Reshaping a nanobody against a Shewanella protein tyrosine phosphatase

Our target is a protein tyrosine phosphatase from Shewanella: MKKRILFLCVGNSARSQLAEALLKHQAQDLFEVFSAGTEPEPIDERTLYVLQKNNLDTSELRSKSVNEFSGQSFDFVISLCEKSTQECQSFPLADKIIAWDYPDPRIESGTRGFEQTFRELNERIKMFVLVQSKDLND

Our starting nanobody, numbered sequentially along its chain, is: EVQLVESGGGLVQAGGSLGLSCSASGLTVSTSSTGWYRQAPGKQREFVARIFREGYTLYADTVKGRFTISRDNAKNTVYLQMNSLKPEDTAVYYCSSEDEESPAYWGQGTLVTVSS

The predicted pose of the binder on its target:
Amino acid sequence: MKKRILFLCVGNSARSQLAEALLKHQAQDLFEVFSAGTEPEPIDERTLYVLQKNNLDTSELRSKSVNEFSGQSFDFVISLCEKSTQECQSFPLADKIIAWDYPDPRIESGTRGFEQTFRELNERIKMFVLVQSKDLND
Amino acid sequence: EVQLVESGGGLVQAGGSLGLSCSASGLTVSTSSTGWYRQAPGKQREFVARIFREGYTLYADTVKGRFTISRDNAKNTVYLQMNSLKPEDTAVYYCSSEDEESPAYWGQGTLVTVSS
């Protein structure tokens, strides 16, 4: 049975969308992957730009409220910013809550911040998948 | 001083076409990322289309297949060709341009009205 992963940030417009797309791309056979925001905002077009330039699927991405997942359980809730980390401490249906705090890439103009966040998340997600794959092989 | 001047707005019947222009001065569109946004009365400003520095184009789902963004580097101008217009396309259309070293600049907007 696939583990359920929720990526969380405030807007669900950048960091958590990048993380959802990356984990789906790397290991959708191991995980059911979701993302949400505590104060959802439209997906930033630079998020779509970076994902599409790296040949990741964006066709099903949408900005979602964490309230859409009310009553659902997750194996991991992974918070991507300090504000959502504080708020996810009250998310009682998660087996594990992890903080992977990243700066908001939207505060910088252009695509540079989004490209950097994409690269950093891609590497961290690779390590997460590796660790979870070793657990399955044991 | 950077200026972005939109033109081409007006009244058009549903199903019709309209071309918008964004003329830039004080910045170079060939090294910038330029986009179109729109705001209808009582609604938030929304993304329409963007042409990135390297020429990649991105569209909002609501306009894909109907709108085309392009640029003419010799004229330092970005265009939005709008086809198959609908009443819900009625809005003030804004041009916005930026590069990685400066904040985004905005035009004053041009009104597009699509009558049923």

Every structure and binding effect here comes from computed models of the complex and assessments of their interfaces, and none is measured.

We begin with Y56I, in the binder's CDR2 loop. Tyr56 rests against the target's Tyr49 and hydrogen bonds to its Gln52, both on a helix. The variant is a poorer predicted binder, and the starting design remains the running best. The model cannot place this variant reliably, so we have no new contacts to read. Isoleucine lacks both the ring and the hydroxyl, and with its present neighbors it may be unable to make up for them.

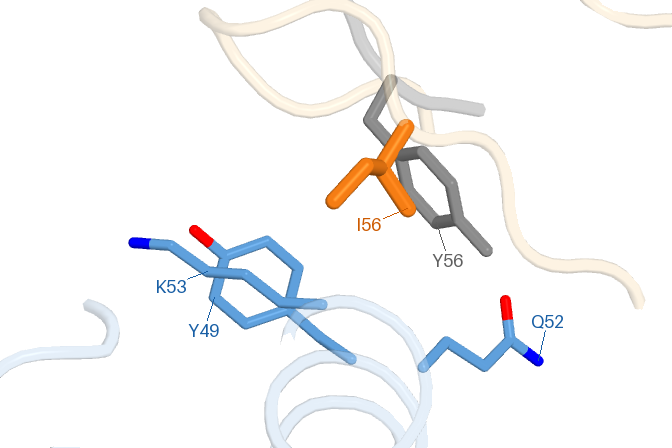
Y56I is shown beside the target's Tyr49, Gln52 and Lys53, with the old side chain in gray, the new one in orange and target residues in blue. Each close-up shows one of several predicted models, with close polar atoms joined by dashes; the discussion ignores those that don't recur across predictions.

The next step pairs two replacements in CDR2, F52Y/Y56V. The binder's Phe52 lies against the target's Tyr49 and Thr111, while Tyr56 has the contacts with Tyr49 and Gln52 that we just saw. Predicted affinity falls, and we keep neither replacement. Again, no dependable binding arrangement emerges. The added hydroxyl at 52 might crowd the interface, or valine at 56 might be too short, but we cannot separate the two.

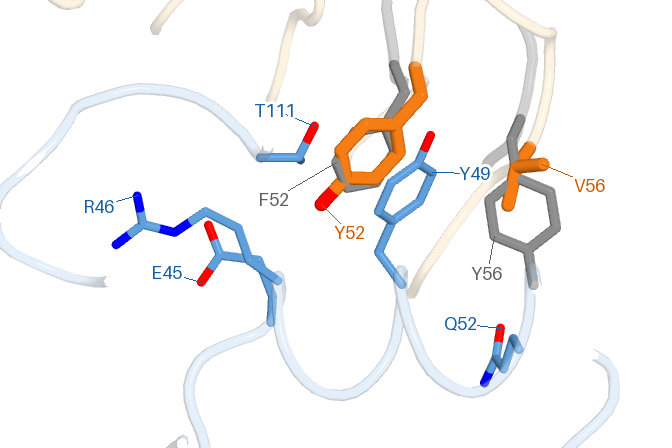
F52Y/Y56V is shown with the target's Glu45, Arg46, Tyr49, Gln52 and Thr111.

Now consider Y56W, which puts a larger aromatic ring where tyrosine meets the target's Tyr49 and Gln52. This replacement is predicted to be neutral, and the starting design stays. Trp56 lies across Tyr49, Gln52 and Lys53, but the hydrogen bond to Gln52 is gone. Broader packing plausibly offsets the lost polar contact, which suggests that this particular bond is dispensable.

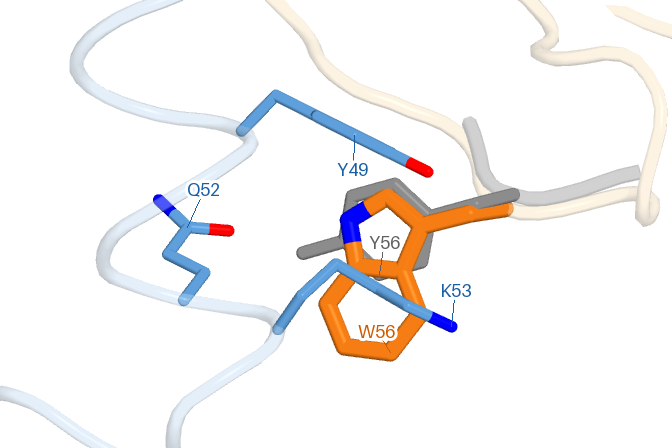
Y56W is shown with the target's Tyr49, Gln52 and Lys53.

With R50K/L58S we change two other CDR2 positions. Arg50 forms a salt bridge with the target's Glu45, and Leu58 sits against Glu45 and Leu48. The result is a much poorer predicted binder, so we set it aside. Its position on the target is uncertain. Lysine keeps the positive charge but lacks arginine's flat, branched hydrogen-bonding group, and serine gives up most of leucine's nonpolar surface. Either loss could be responsible.

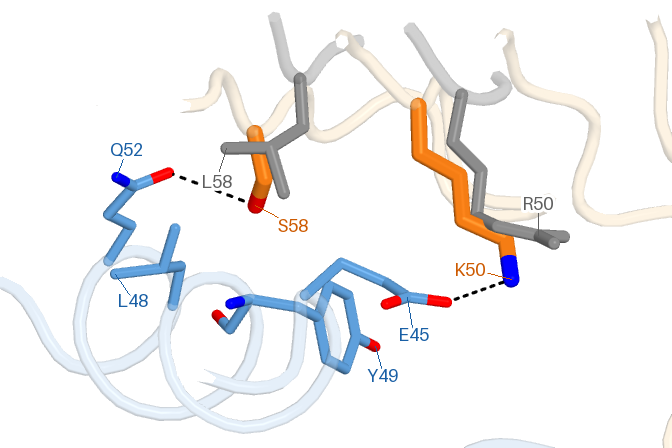
R50K/L58S is shown with the target's Glu45, Leu48, Tyr49 and Gln52.

Next comes Y56I/L58V. Here we replace the tyrosine that touches the target's Tyr49 and Gln52, along with the leucine that touches its Glu45 and Leu48. Predicted affinity rises sharply, and this becomes the running best. Ile56 now nestles against Tyr49 and Lys53, and Val58 against Leu48 and Tyr49. Between them, the backbone of the binder's Thr57 gains a hydrogen bond to Gln52. Over in CDR3, Asp99 and Ser102 lose their backbone hydrogen bonds to the target's Ser109.

Recall that Y56I alone was predicted to be deleterious. Adding L58V reverses that outcome, although we have not seen L58V by itself. One reading is that two compact, branched side chains let this stretch of CDR2 settle closer to the helix, where its backbone can reach Gln52.

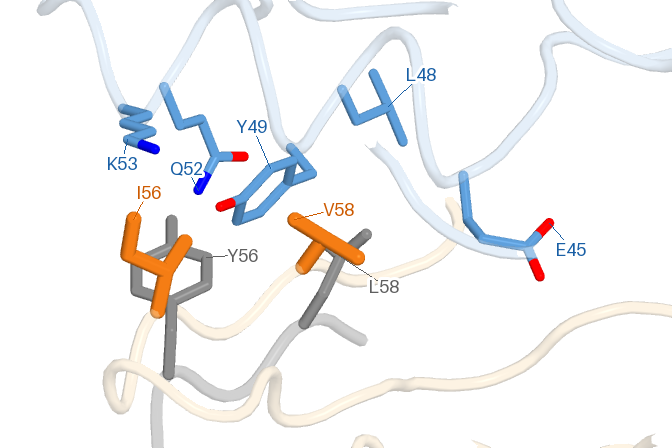
Y56I/L58V is shown with the target's Glu45, Leu48, Tyr49, Gln52 and Lys53.

Working from that design, we try I56V. The isoleucine touches the target's Tyr49 and Lys53, and valine is one carbon smaller. The replacement is predicted to be deleterious, so Ile56 stays. Val56 still meets Tyr49 but no longer reaches Lys53. That extra carbon probably matters because it extends the packing to the lysine, whose long stem offers nonpolar surface despite its charged tip.

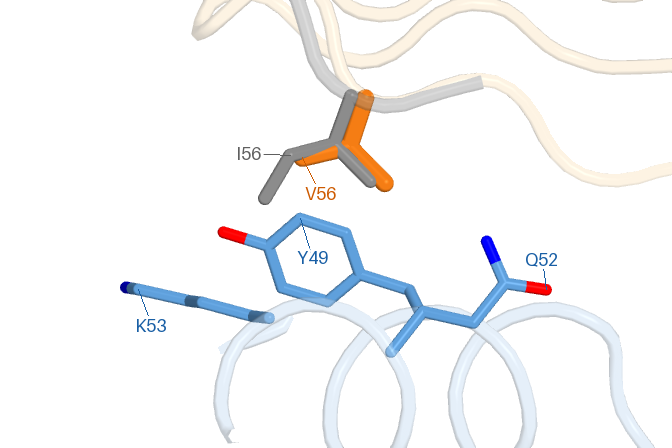
I56V is shown with the target's Tyr49, Lys53 and Gln52.

The step Y59R takes us to the edge of the interface, where the binder's Tyr59 only grazes the target's Leu48. Predicted affinity drops, and the running best is unchanged. Arg59 makes the same glancing contact, while elsewhere the binder's Glu54 loses its salt bridge to the target's Lys53. These contacts do not clearly explain the result. The tyrosine may help support the binder's own structure beside Val58.

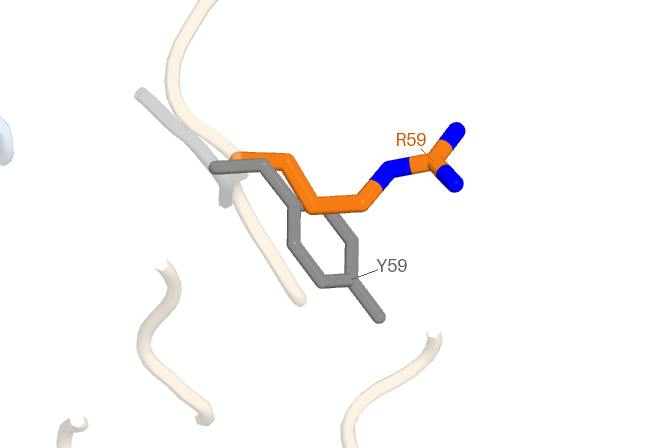
Y59R is shown, with no target residue near enough to be drawn.

We turn to that glutamate with E54D. Glu54, in CDR2, both touches and hydrogen bonds to the target's Tyr49, and it has the salt bridge to Lys53. The variant is a better predicted binder and takes over as the running best. Asp54 keeps both interactions with Tyr49 but gives up the salt bridge. Meanwhile, the binder's Phe52 gains contact with the target's Glu45, and the backbone of its Glu100 gains a hydrogen bond to Ser109.

How can predicted affinity rise when a salt bridge is lost? Exposed salt bridges often contribute little, because water competes for both partners. The shorter, less flexible aspartate may hold Tyr49 just as well while letting the rest of the binder seat more closely.

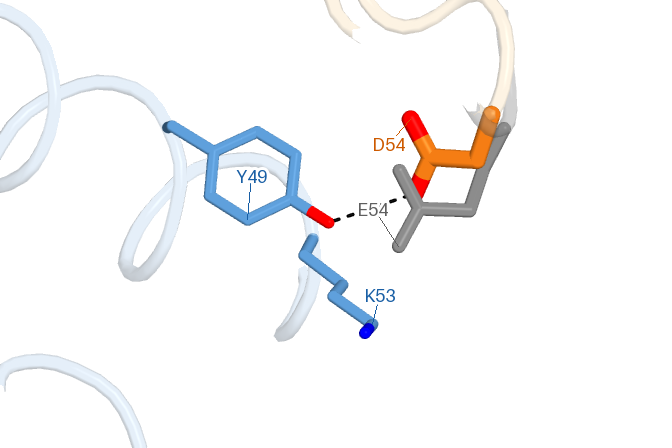
E54D is shown with the target's Tyr49 and Lys53.

In R50N, a short, uncharged amide replaces the arginine that pairs with the target's Glu45. Predicted affinity falls steeply, and we retain Arg50. Asn50 finds no lasting contact with the target, and the whole binder shifts position. Because this replacement comes alone, it gives us good reason to infer that the arginine anchors the complex, probably through both its charge and its reach.

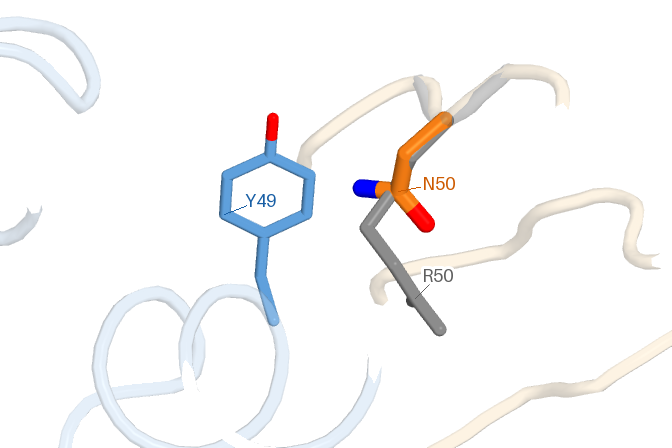
R50N is shown with the target's Tyr49, with the old binder superimposed on the new pose.

We return to position 59 with Y59N, replacing the tyrosine that just brushes the target's Leu48. This is predicted to be strongly deleterious and is not carried forward. Asn59 does acquire a backbone hydrogen bond to Gln52, so the contacts alone do not account for the outcome. As with arginine here, removing the ring may disturb the binder's own packing.

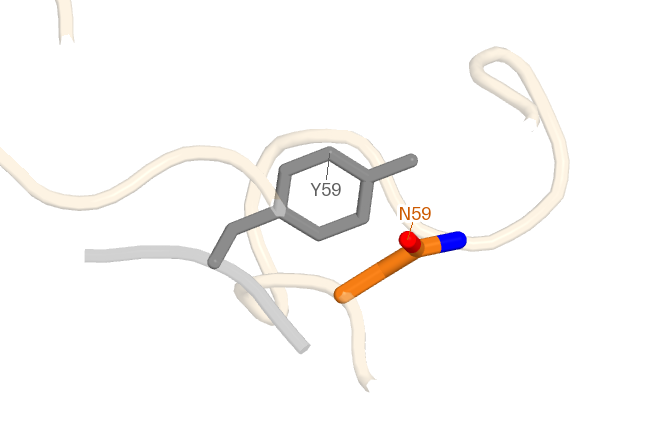
Y59N is shown, with no target residue within drawing range.

Now take R50H/F52Y. Arg50 supplies the salt bridge to the target's Glu45, and in the running best Phe52 is tucked among Glu45, Arg46, Tyr49 and Thr111. Together the replacements give a far poorer predicted binder, and both are dropped. The model settles on no trustworthy placement. Histidine is shorter than arginine and mostly uncharged at neutral pH, so it probably cannot sustain the salt bridge. That could be enough to explain the loss, leaving the effect of Tyr52 unresolved.

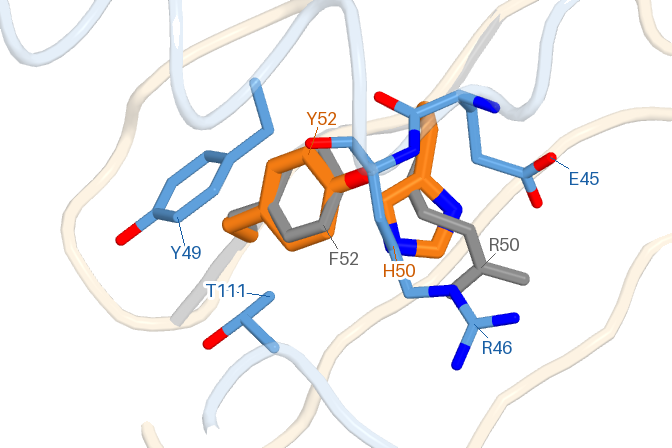
R50H/F52Y is shown with the target's Glu45, Arg46, Tyr49 and Thr111, with the variant superimposed on the earlier design's pose.

E100R reverses a charge in CDR3. The binder's Glu100 hydrogen bonds through its backbone to the target's Ser109, lies against Gly110, and hydrogen bonds to the backbone of Thr111. Predicted affinity declines, so the glutamate stays. Arg100 holds no consistent contact with the target. A carboxylate can accept a hydrogen bond from a backbone amide, which arginine's side chain cannot do. The target's nearby Arg112, which paired with Glu100 in the starting design, may also repel it.

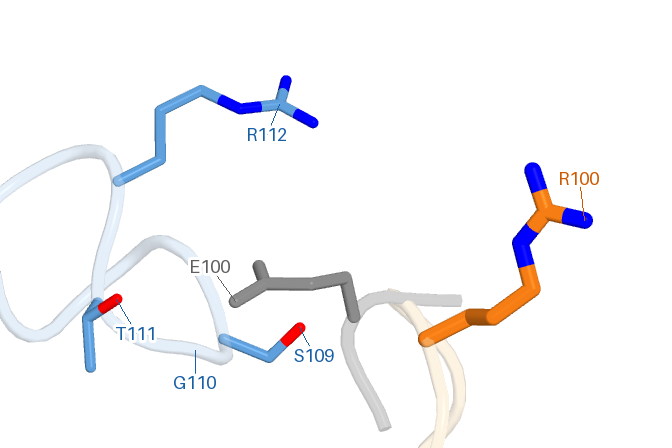
E100R is shown with the target's Ser109, Gly110, Thr111 and Arg112.

With V58R, we put a long, charged side chain where valine fits against the target's Leu48 and Tyr49. The replacement is predicted to be highly deleterious, and Val58 remains. No convincing complex emerges. Arginine probably needs more room than this spot provides, and its charge would be poorly accommodated against a nonpolar patch.

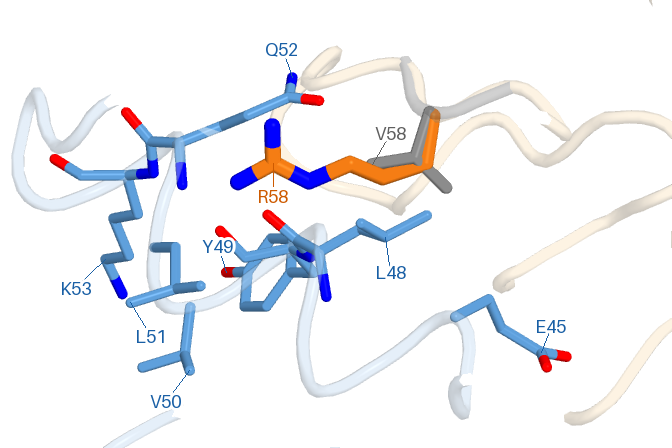
V58R is shown with target residues including Glu45, Leu48, Tyr49 and Gln52, with the variant overlaid on the earlier design's pose.

V58Y offers an uncharged aromatic ring in place of the same valine, beside the target's Leu48 and Tyr49. It is a much poorer predicted binder, and the running best holds. The binding arrangement is again unresolved. Since both arginine and tyrosine fare badly, size is the likely common cause: a large side chain could prop CDR2 away from the helix.

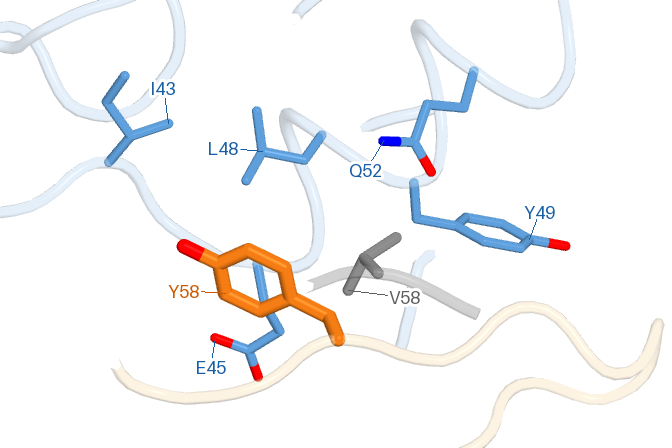
V58Y is shown with the target's Ile43, Glu45, Leu48, Tyr49 and Gln52.

Then we have F52V/Y59F. Phe52 contacts the target's Glu45, Arg46, Tyr49 and Thr111, whereas Tyr59 scarcely reaches Leu48. Predicted affinity falls a long way, and we keep neither replacement. The model offers no reliable placement to inspect. Valine would probably leave a gap where the phenyl ring sat, but position 59 has been sensitive too, so we cannot assign the loss to either one.

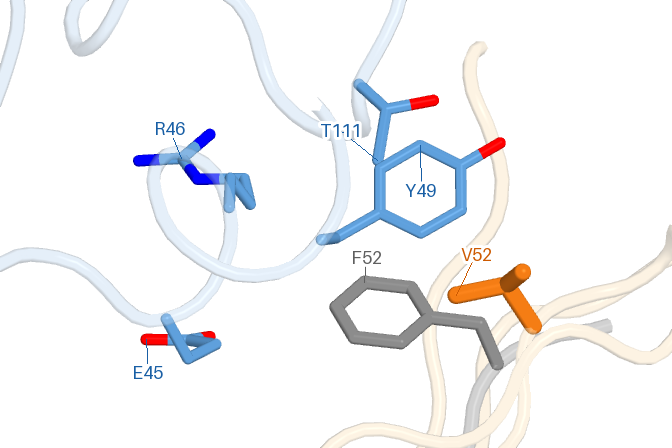
F52V is shown with the target's Glu45, Arg46, Tyr49 and Thr111.

The best design overall therefore carries E54D/Y56I/L58V. It is a far better predicted binder than the starting nanobody, and its interface is modelled with confidence.

Its sequence is: EVQLVESGGGLVQAGGSLGLSCSASGLTVSTSSTGWYRQAPGKQREFVARIFRDGITVYADTVKGRFTISRDNAKNTVYLQMNSLKPEDTAVYYCSSEDEESPAYWGQGTLVTVSS

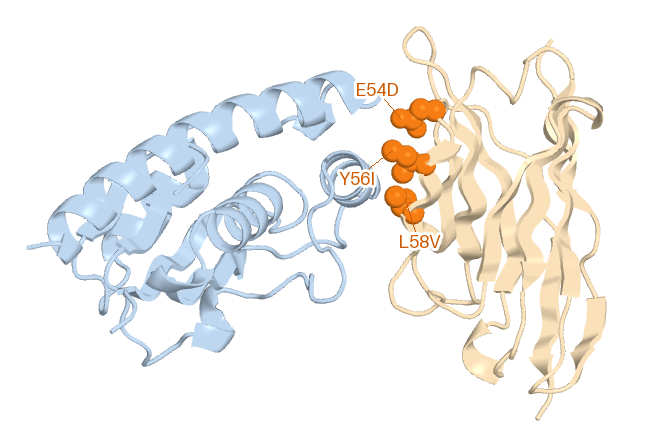
The whole final complex is shown with the target in pale blue, the binder in pale orange and the side chains that differ from the start as orange spheres.

So what does this target want? The predictions favor a binder that grips the helix running from Glu45 to Lys53, mainly through CDR2. The target's Glu45 calls for arginine at binder position 50, accompanied by a hydrogen bond from Tyr37 and packing from Phe47, two framework residues we never varied. Around the target's Tyr49, the favored set is phenylalanine at 52, a short acid at 54, and isoleucine at 56 together with valine at 58. With that pair in place, the backbone of Thr57 bonds to Gln52. In CDR3, glutamate at 100 suits the target's stretch from Ser109 to Thr111.

The predictions argue against losing Arg50, shrinking 56 to valine, putting a bulky side chain at 58 or placing a positive charge at 100. They also favor keeping Tyr59, little as it touches the target, and Phe52, though we only changed that one alongside other replacements. Above all, they favor neighboring side chains that fit the helix together, even at the cost of an individual hydrogen bond or an exposed salt bridge.